# Mutating a nanobody against an ArsR family regulator

The target is an ArsR family transcriptional regulator from Pseudomonadota.

Target sequence: MNNVIENPTLMANAEALRQNARDASQMLKAMSHPDRLMLLCQLADGAERSVSELEELTDLHQPSLSQQIGVLRREGLIEGRRDGKHMFYRVADARALAILQTLYEQFCGAP

Starting nanobody, numbered sequentially along the chain: EVQLVESGGGLVQPGGSLRLSCAASGFTFSDYYMGWFRQAPGQEREFVALISPDGGSTDYEDSAKGRFTISRDNAKNTVYLQMNSLKPEDTGVYFCAAGYLRIRDAGMPGYWGQGTQVTVSS

A model of the two together, with the target as the first chain:
Amino acid sequence: MNNVIENPTLMANAEALRQNARDASQMLKAMSHPDRLMLLCQLADGAERSVSELEELTDLHQPSLSQQIGVLRREGLIEGRRDGKHMFYRVADARALAILQTLYEQFCGAP
Amino acid sequence: EVQLVESGGGLVQPGGSLRLSCAASGFTFSDYYMGWFRQAPGQEREFVALISPDGGSTDYEDSAKGRFTISRDNAKNTVYLQMNSLKPEDTGVYFCAAGYLRIRDAGMPGYWGQGTQVTVSS
């Protein structure tokens, strides 16, 4: 411990670990809201879904639905594709999919 | 439009073999887990086998281990199920499925085929 300040490599490693923790915390905050987690779960099966499909599947309604989609989109967890006048969404972050896989196994899978 | 089209089902005697194929279109096949589920009349769809997007990892339900082999050809957008030593208990409609996660549960795939019938009887 006392040699961390006097060893630049150990200080750089500790600083990198702190930054990684902040980045992971930001992603987890974006995912942890019940409505946003439900949206991610409905997209995690790999089917692209429109706003109206997400509204039906989650029972989230405007303007809350657009606000929650906006948070996920700004955090890079989902991305949109325009097809005519409709937007379709899908999960865009492989790390988010890995977390959703684990959550599914822990809460929805057999022991 | 996403399509999964199964083929290769049929009537076979116990101990026989069948090879199922599933041709996929309308999505980036190499990004998806692919799998097979089966459904007997009056039953829920049950997991049979899955294969990872790059083909490097597979998983099987217990009774299929050693008898069934899942494989994929990403150049042809096709997933296969080789079924050997077939038993009457294997009878059912076999569905091809695709998803982003390891698709061991029927709730996890986002895309499904229409199914192909496999009947194993004397």

Every structure and outcome here was computed, and none was measured.

## Round 1: I103T

Carrying I103T, the binder was predicted to bind better than the starting design. In the binder's CDR3 loop, I103 had made no consistent contact with the target. Threonine rested against the target's Y104 and hydrogen-bonded to it, plausibly because it offers a tyrosine both a methyl group and a hydroxyl. The binder's L101 and R102 lost their packing against target L97 and Q101, respectively, apparently a smaller cost. I103T was carried forward.

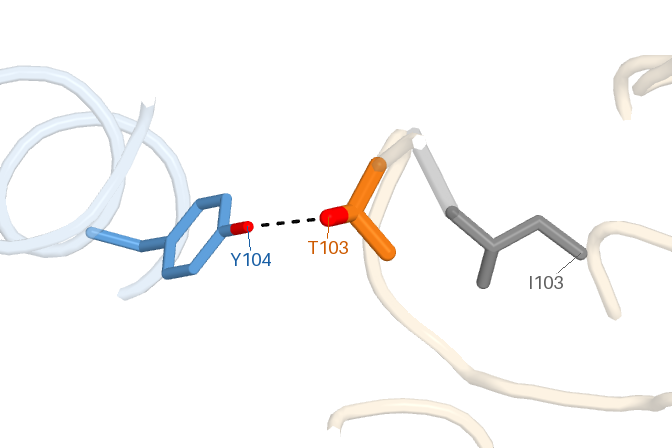
I103T beside target Y104, with the old side chain in gray, the new one in orange and the target in blue. The close-ups each come from a single predicted structure, whose polar contacts are dashed; the discussion ignores those that don't recur across predictions.

## Round 2: G110W

With G110W on the binder, predicted affinity fell far below that of the best design so far. G110 in CDR3 had formed a backbone-to-backbone hydrogen bond with target D45, and the variant could not be placed reliably on the target. Such a close approach probably leaves no room for tryptophan, and glycine stayed.

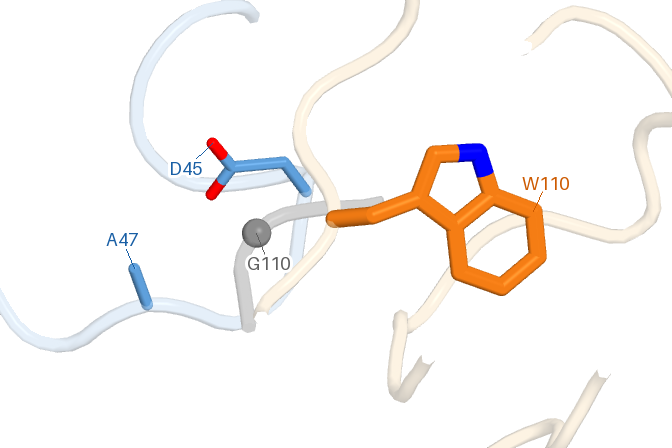
G110W laid onto the earlier design's pose, near target D45 and A47.

## Round 3: Y100R+T103S

Let's talk about Y100R+T103S. It left predicted binding about the same. In CDR3, Y100 had lain against target A44, G46 and L97 and hydrogen-bonded to target R90. Arginine kept the G46 and L97 contacts and bonded to the backbone of target V91, but put its positive charge near that of R90.

The binder's S103 engaged target Y104 as threonine had. Elsewhere, binder D31 gained a salt bridge to target R90, while binder L101 lost contact with target Y104. Gains and losses may have cancelled, and neither mutation was kept.

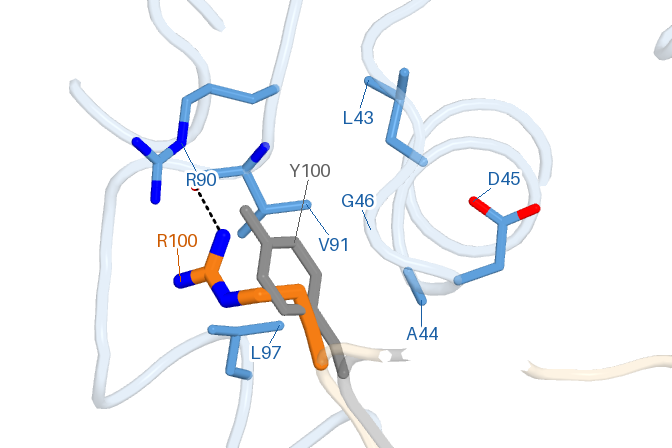
Y100R among target A44, G46, R90, V91 and L97.

## Round 4: R102L+P109A

On this prediction, R102L+P109A would make binding far weaker. In CDR3, R102 had made a backbone hydrogen bond to target Q101 and a salt bridge to target E105, while P109 only grazed target D45. No dependable binding geometry emerged for the variant. Leucine cannot form that salt bridge and alanine may loosen the loop, but the two effects could not be separated. The pair was dropped.

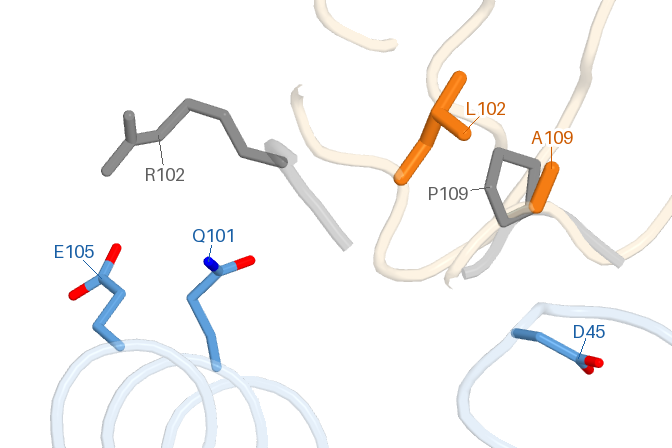
R102L+P109A laid onto the earlier design's pose, with target D45, Q101 and E105.

## Round 5: R102Y+P109R

Carrying R102Y+P109R, the binder was predicted to bind better than the best design so far. Its Y102 kept the backbone hydrogen bond to target Q101 and gave up the salt bridge to target E105, so that bridge appeared dispensable. Its R109, like the proline, only brushed target D45.

The new contacts appeared elsewhere in CDR3: D105 hydrogen-bonded to target Y104, and M108 settled against target A44 and D45. The loop may have seated better as a whole, though neither mutation could be credited alone. Both were carried forward.

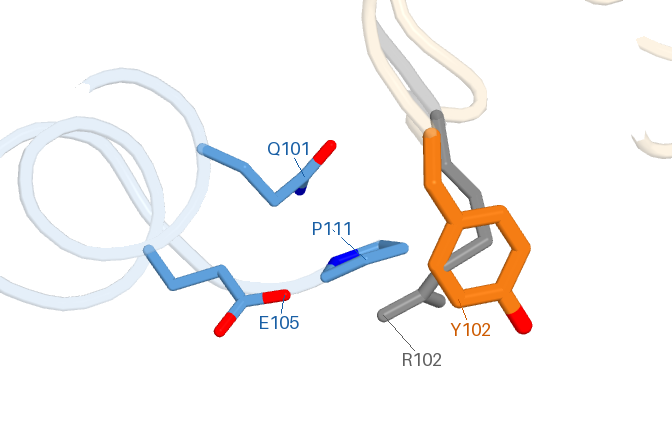
R102Y with target Q101, E105 and P111.

## Round 6: Y102H

With Y102H on the binder, computed affinity roughly matched that of the best design so far. Histidine made the same hydrogen bond to target Q101 as tyrosine. That bond comes from the binder's backbone, which may be why trading one ring for another mattered little. Tyrosine stayed.

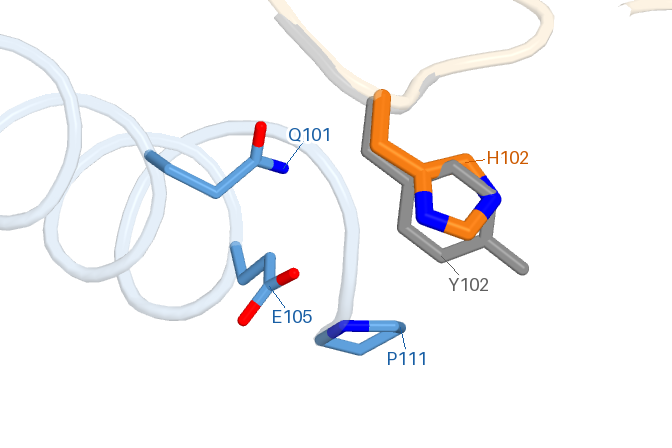
Y102H with target Q101, E105 and P111.

## Round 7: Y32H

Let's talk about Y32H. It helped predicted binding. At this CDR1 position, tyrosine and histidine both sat against target G46 and hydrogen-bonded to its backbone. The smaller ring may fit this target loop more comfortably, but the unchanged contacts did not explain the gain. Y32H was carried forward.

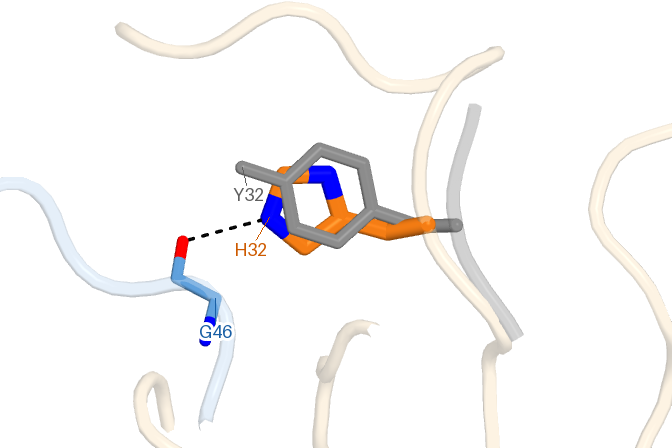
Y32H beside target G46.

## Round 8: G99V+D105P

On this prediction, G99V+D105P would weaken binding greatly. In CDR3, G99 had skimmed target D45 and G46, and D105 had hydrogen-bonded to target Y104. The variant's position on the target was uncertain. Valine could crowd the target loop, while proline removes a hydrogen-bonding side chain and restricts the backbone. Either could have been responsible, and both were discarded.

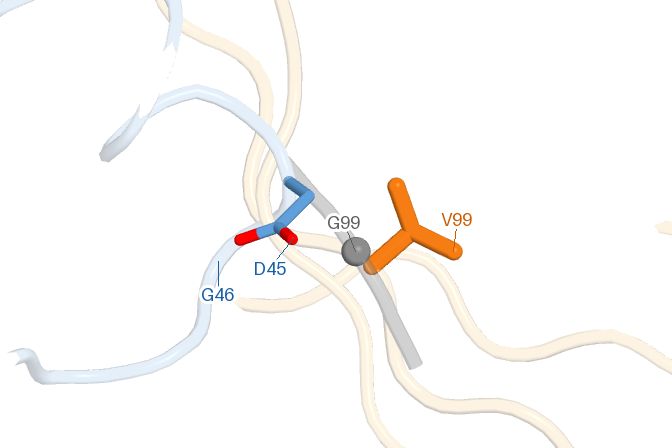
G99V laid onto the earlier design's pose, near target D45 and G46.

## Round 9: L101N

Carrying L101N, the binder was predicted to bind far worse than the best design so far. L101 in CDR3 had nestled among target A44, Q101 and Y104, all on helices. With asparagine, no convincing complex formed in the model. The two side chains are similar in size, which suggests that a polar amide is a poor substitute for hydrocarbon here. Leucine stayed.

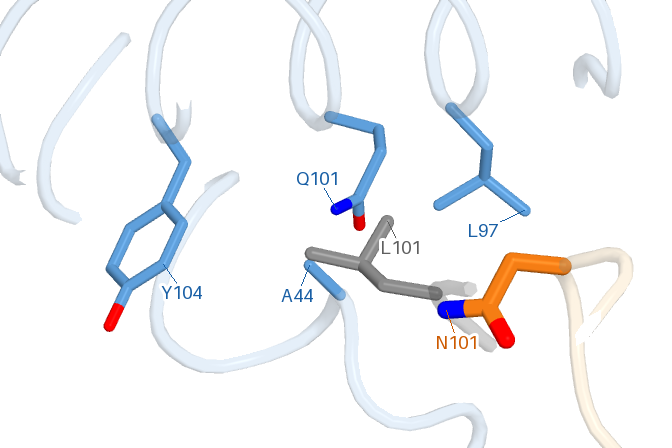
L101N among target A44, L97, Q101 and Y104.

## Round 10: Y111S

With Y111S on the binder, predicted affinity dropped sharply. Y111 in CDR3 had covered target G46 and A47 and hydrogen-bonded to the backbone of target E48. The variant had no reliable placement and was set aside. Serine retains a hydroxyl, but probably lacks the reach and broad surface needed to lie along this loop.

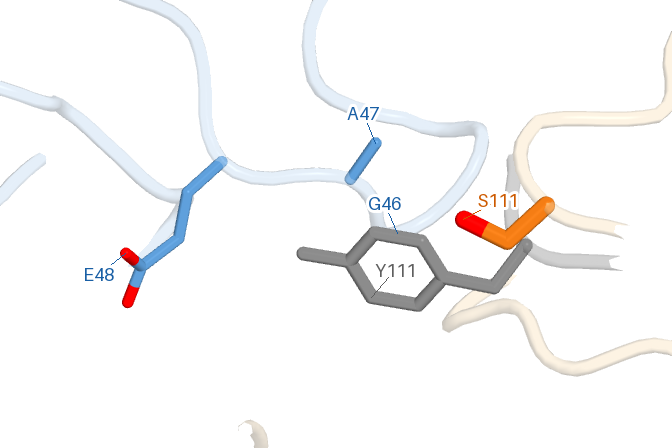
Y111S laid onto the earlier design's pose, with target G46, A47 and E48.

## Round 11: A98V+Y102T

Let's talk about A98V+Y102T. It badly hurt predicted binding. A98, at the base of CDR3, had lightly touched target D45, and binder Y102 had made its backbone bond to target Q101. The modelled complex was too uncertain to show new contacts. Both replacements branch close to the backbone and might distort the loop, though neither was tested alone. Neither was kept.

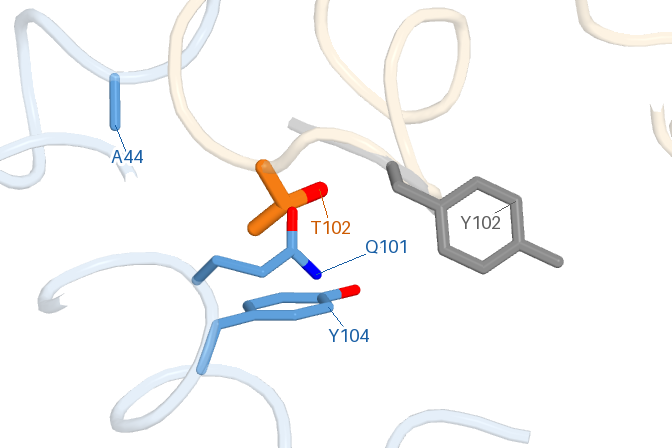
Y102T laid onto the earlier design's pose, with target A44, Q101 and Y104.

## Round 12: Y100M

On this prediction, Y100M would make binding weaker. By now, the binder's Y100 lay against target A44, G46, V91 and L97. Methionine held on to G46 and L97 but lost A44 and V91, suggesting that a flexible chain fills this site less well than a flat ring. Binder D31 gained a salt bridge to target R90, apparently too little to compensate. Tyrosine stayed.

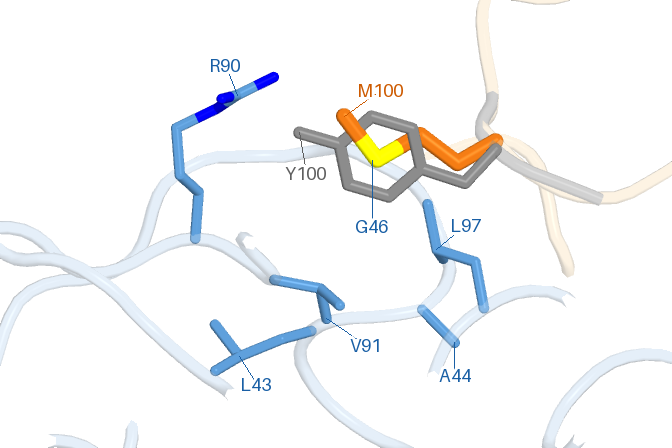
Y100M among target A44, G46, R90, V91 and L97.

## Round 13: H32N

Carrying H32N, the binder was expected to bind far worse than the best design so far. Histidine had leaned on target G46 and bonded to its backbone, whereas asparagine made no lasting target contact. Since tyrosine had also made both contacts, a ring's reach and surface seem to matter alongside hydrogen bonding. Histidine stayed.

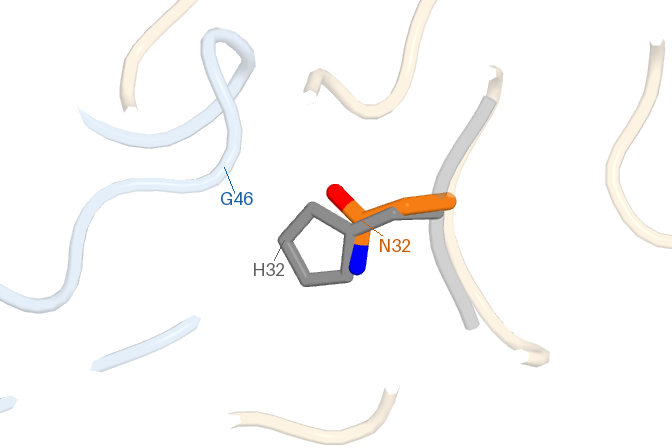
H32N beside target G46.

## Round 14: G99S+L101I

With G99S+L101I on the binder, computed affinity decreased steeply. Binder G99 had sat at the edge of target D45 and G46, and binder L101 against target A44, Q101 and Y104. The variant could not be positioned with confidence and was dropped. Serine adds bulk and isoleucine moves a branch toward the backbone, so either might upset a close fit.

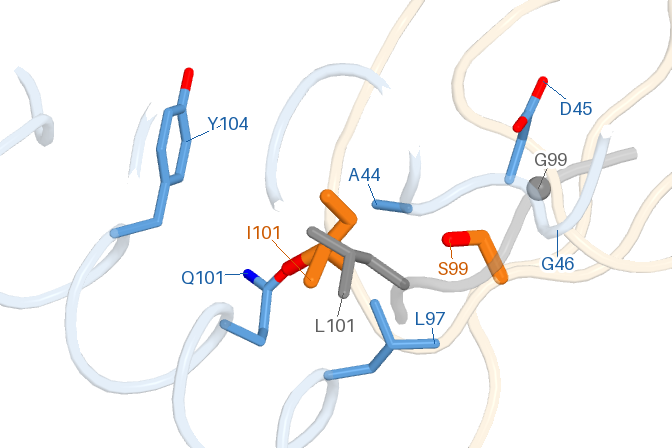
G99S+L101I with target A44, D45, G46, Q101 and Y104.

## Round 15: Y100N

Let's talk about Y100N. It severely hurt predicted binding and was not kept. The binder's tyrosine had spanned target A44, G46, V91 and L97, while asparagine gave no trustworthy arrangement. A short, polar side chain probably cannot cover this largely nonpolar patch, which the longer methionine and arginine had partly reached.

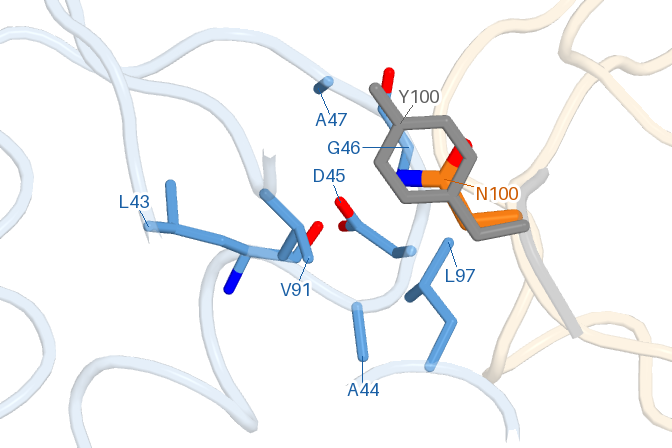
Y100N laid onto the earlier design's pose, among target A44, G46, V91 and L97.

## Round 16: L101Y+Y102A

On this prediction, L101Y+Y102A would make binding much weaker. Binder Y101 kept leucine's contacts with target A44 and Q101, but traded target Y104 for L97, adding a hydrogen bond to that residue's backbone. Binder A102 lost the backbone bond and only grazed target Q101.

Nearby, binder Y100 lost target V91, and binder T103 lost both its packing and its hydrogen bond with target Y104. The pair seems to have shifted CDR3 at a cost that the new bond could not repay, and it was discarded.

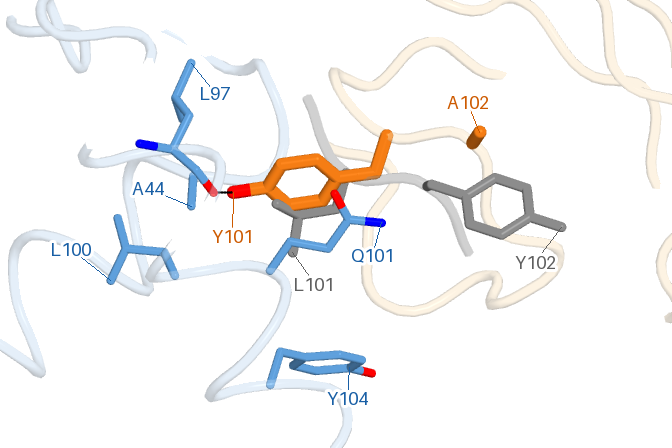
L101Y+Y102A with target A44, L97, L100, Q101 and Y104.

## Round 17: T28V+R109G

Carrying T28V+R109G, the binder was predicted to bind far worse than the best design so far. T28 in CDR1 had made only glancing contact with target R90, as had R109 in CDR3 with target D45. Those slight contacts did not explain why the variant lacked a well-defined binding mode. Neither mutation was kept.

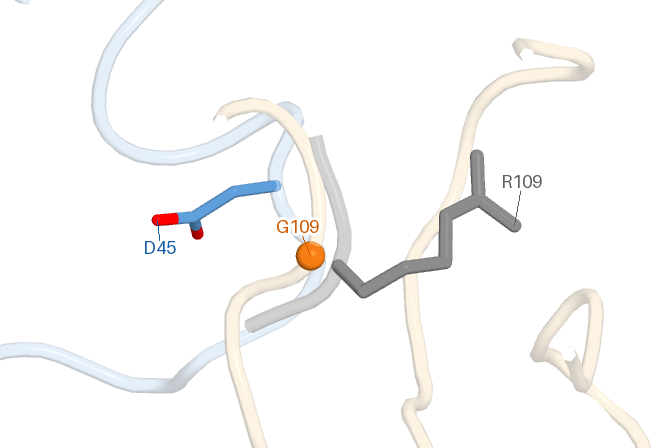
R109G beside target D45.

## Round 18: G99S+T103I

With G99S+T103I on the binder, predicted affinity fell a long way. The variant had no reliable fit and was set aside. Restoring isoleucine removed the hydroxyl that had bonded to target Y104, while serine added a side chain beside target D45 and G46. Round 1 suggested that the reversion contributed. Still, the starting design had formed a modelled interface with I103, which casts suspicion on G99S too.

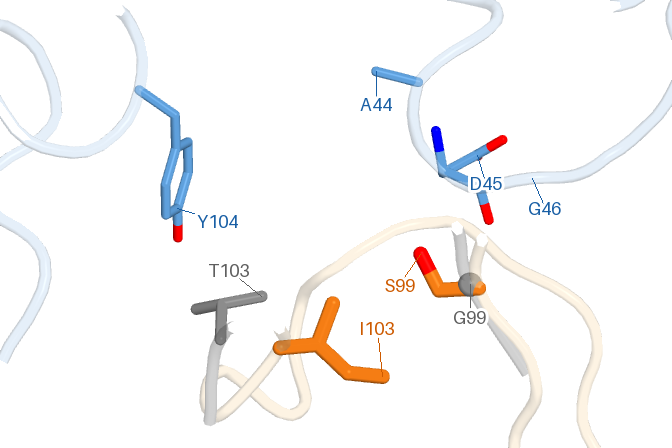
G99S+T103I laid onto the earlier design's pose, with target A44, D45, G46 and Y104.

## Round 19: Y100R

Let's talk about Y100R on its own. It hurt predicted binding. Arginine kept tyrosine's packing against target G46 and L97, lost that against A44 and V91, and came close to the like-charged target R90. A hydrogen bond to the V91 backbone and a salt bridge from binder D31 to R90 apparently fell short of compensating, and tyrosine stayed.

Round 3 had come out about even, but it included T103S and preceded other mutations, so the difference could not be assigned to one cause.

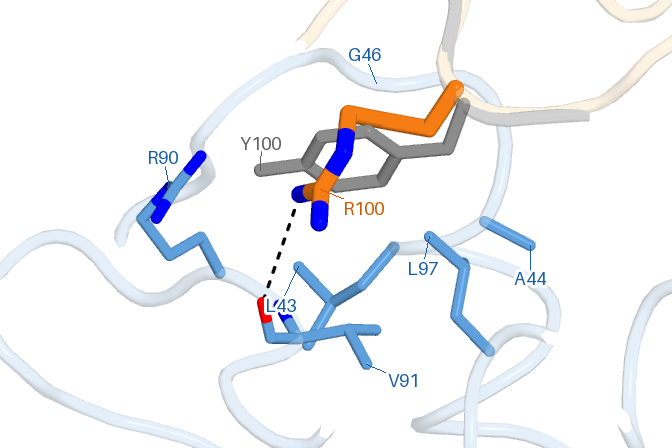
Y100R among target A44, G46, R90, V91 and L97.

## The best design overall: Y32H+R102Y+I103T+P109R

The design from round 7 finished on top. It was predicted to bind far better than the start, with a moderately confident modelled interface.

Final sequence: EVQLVESGGGLVQPGGSLRLSCAASGFTFSDHYMGWFRQAPGQEREFVALISPDGGSTDYEDSAKGRFTISRDNAKNTVYLQMNSLKPEDTGVYFCAAGYLYTRDAGMRGYWGQGTQVTVSS

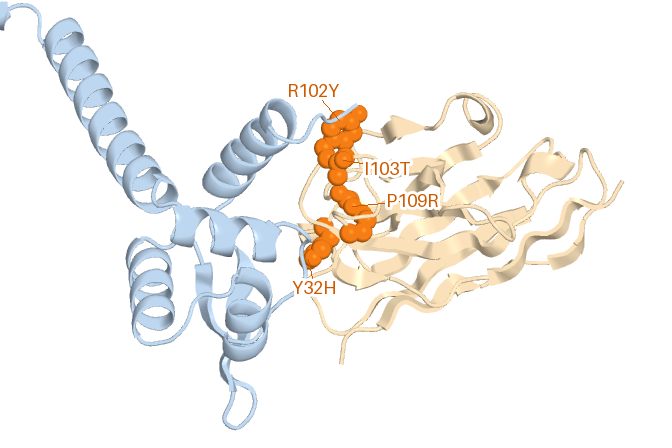
The whole final complex, with the target in pale blue, the binder in pale orange and the side chains that differ from the start as orange spheres.

## What this target wants from a binder

Along the target's D45–E48 loop, the predictions favor rings that lie against the chain and hydrogen-bond to its backbone: histidine at binder position 32 and tyrosine at 111. They also favor glycine at binder position 110, where the two backbones meet, and probably at 99, although that position was only changed in pairs.

Toward the target's helices, they favor the binder's Y100 across target A44, V91 and L97, and its L101 among target A44, Q101 and Y104. A small hydroxyl-bearing side chain such as threonine suits binder position 103, engaging target Y104 alongside the binder's D105 and M108. Binder position 102 bonds through its backbone and accepted tyrosine or histidine alongside R109, though it should not be assumed to accept anything.

The predictions argue against short polar replacements at binder positions 32, 100, 101 and 111, against bulk at 110 and, more tentatively, against positive charge at 100 near target R90. They also counsel care at positions with little direct contact, since several paired mutations involving them cost the whole modelled interface its definition.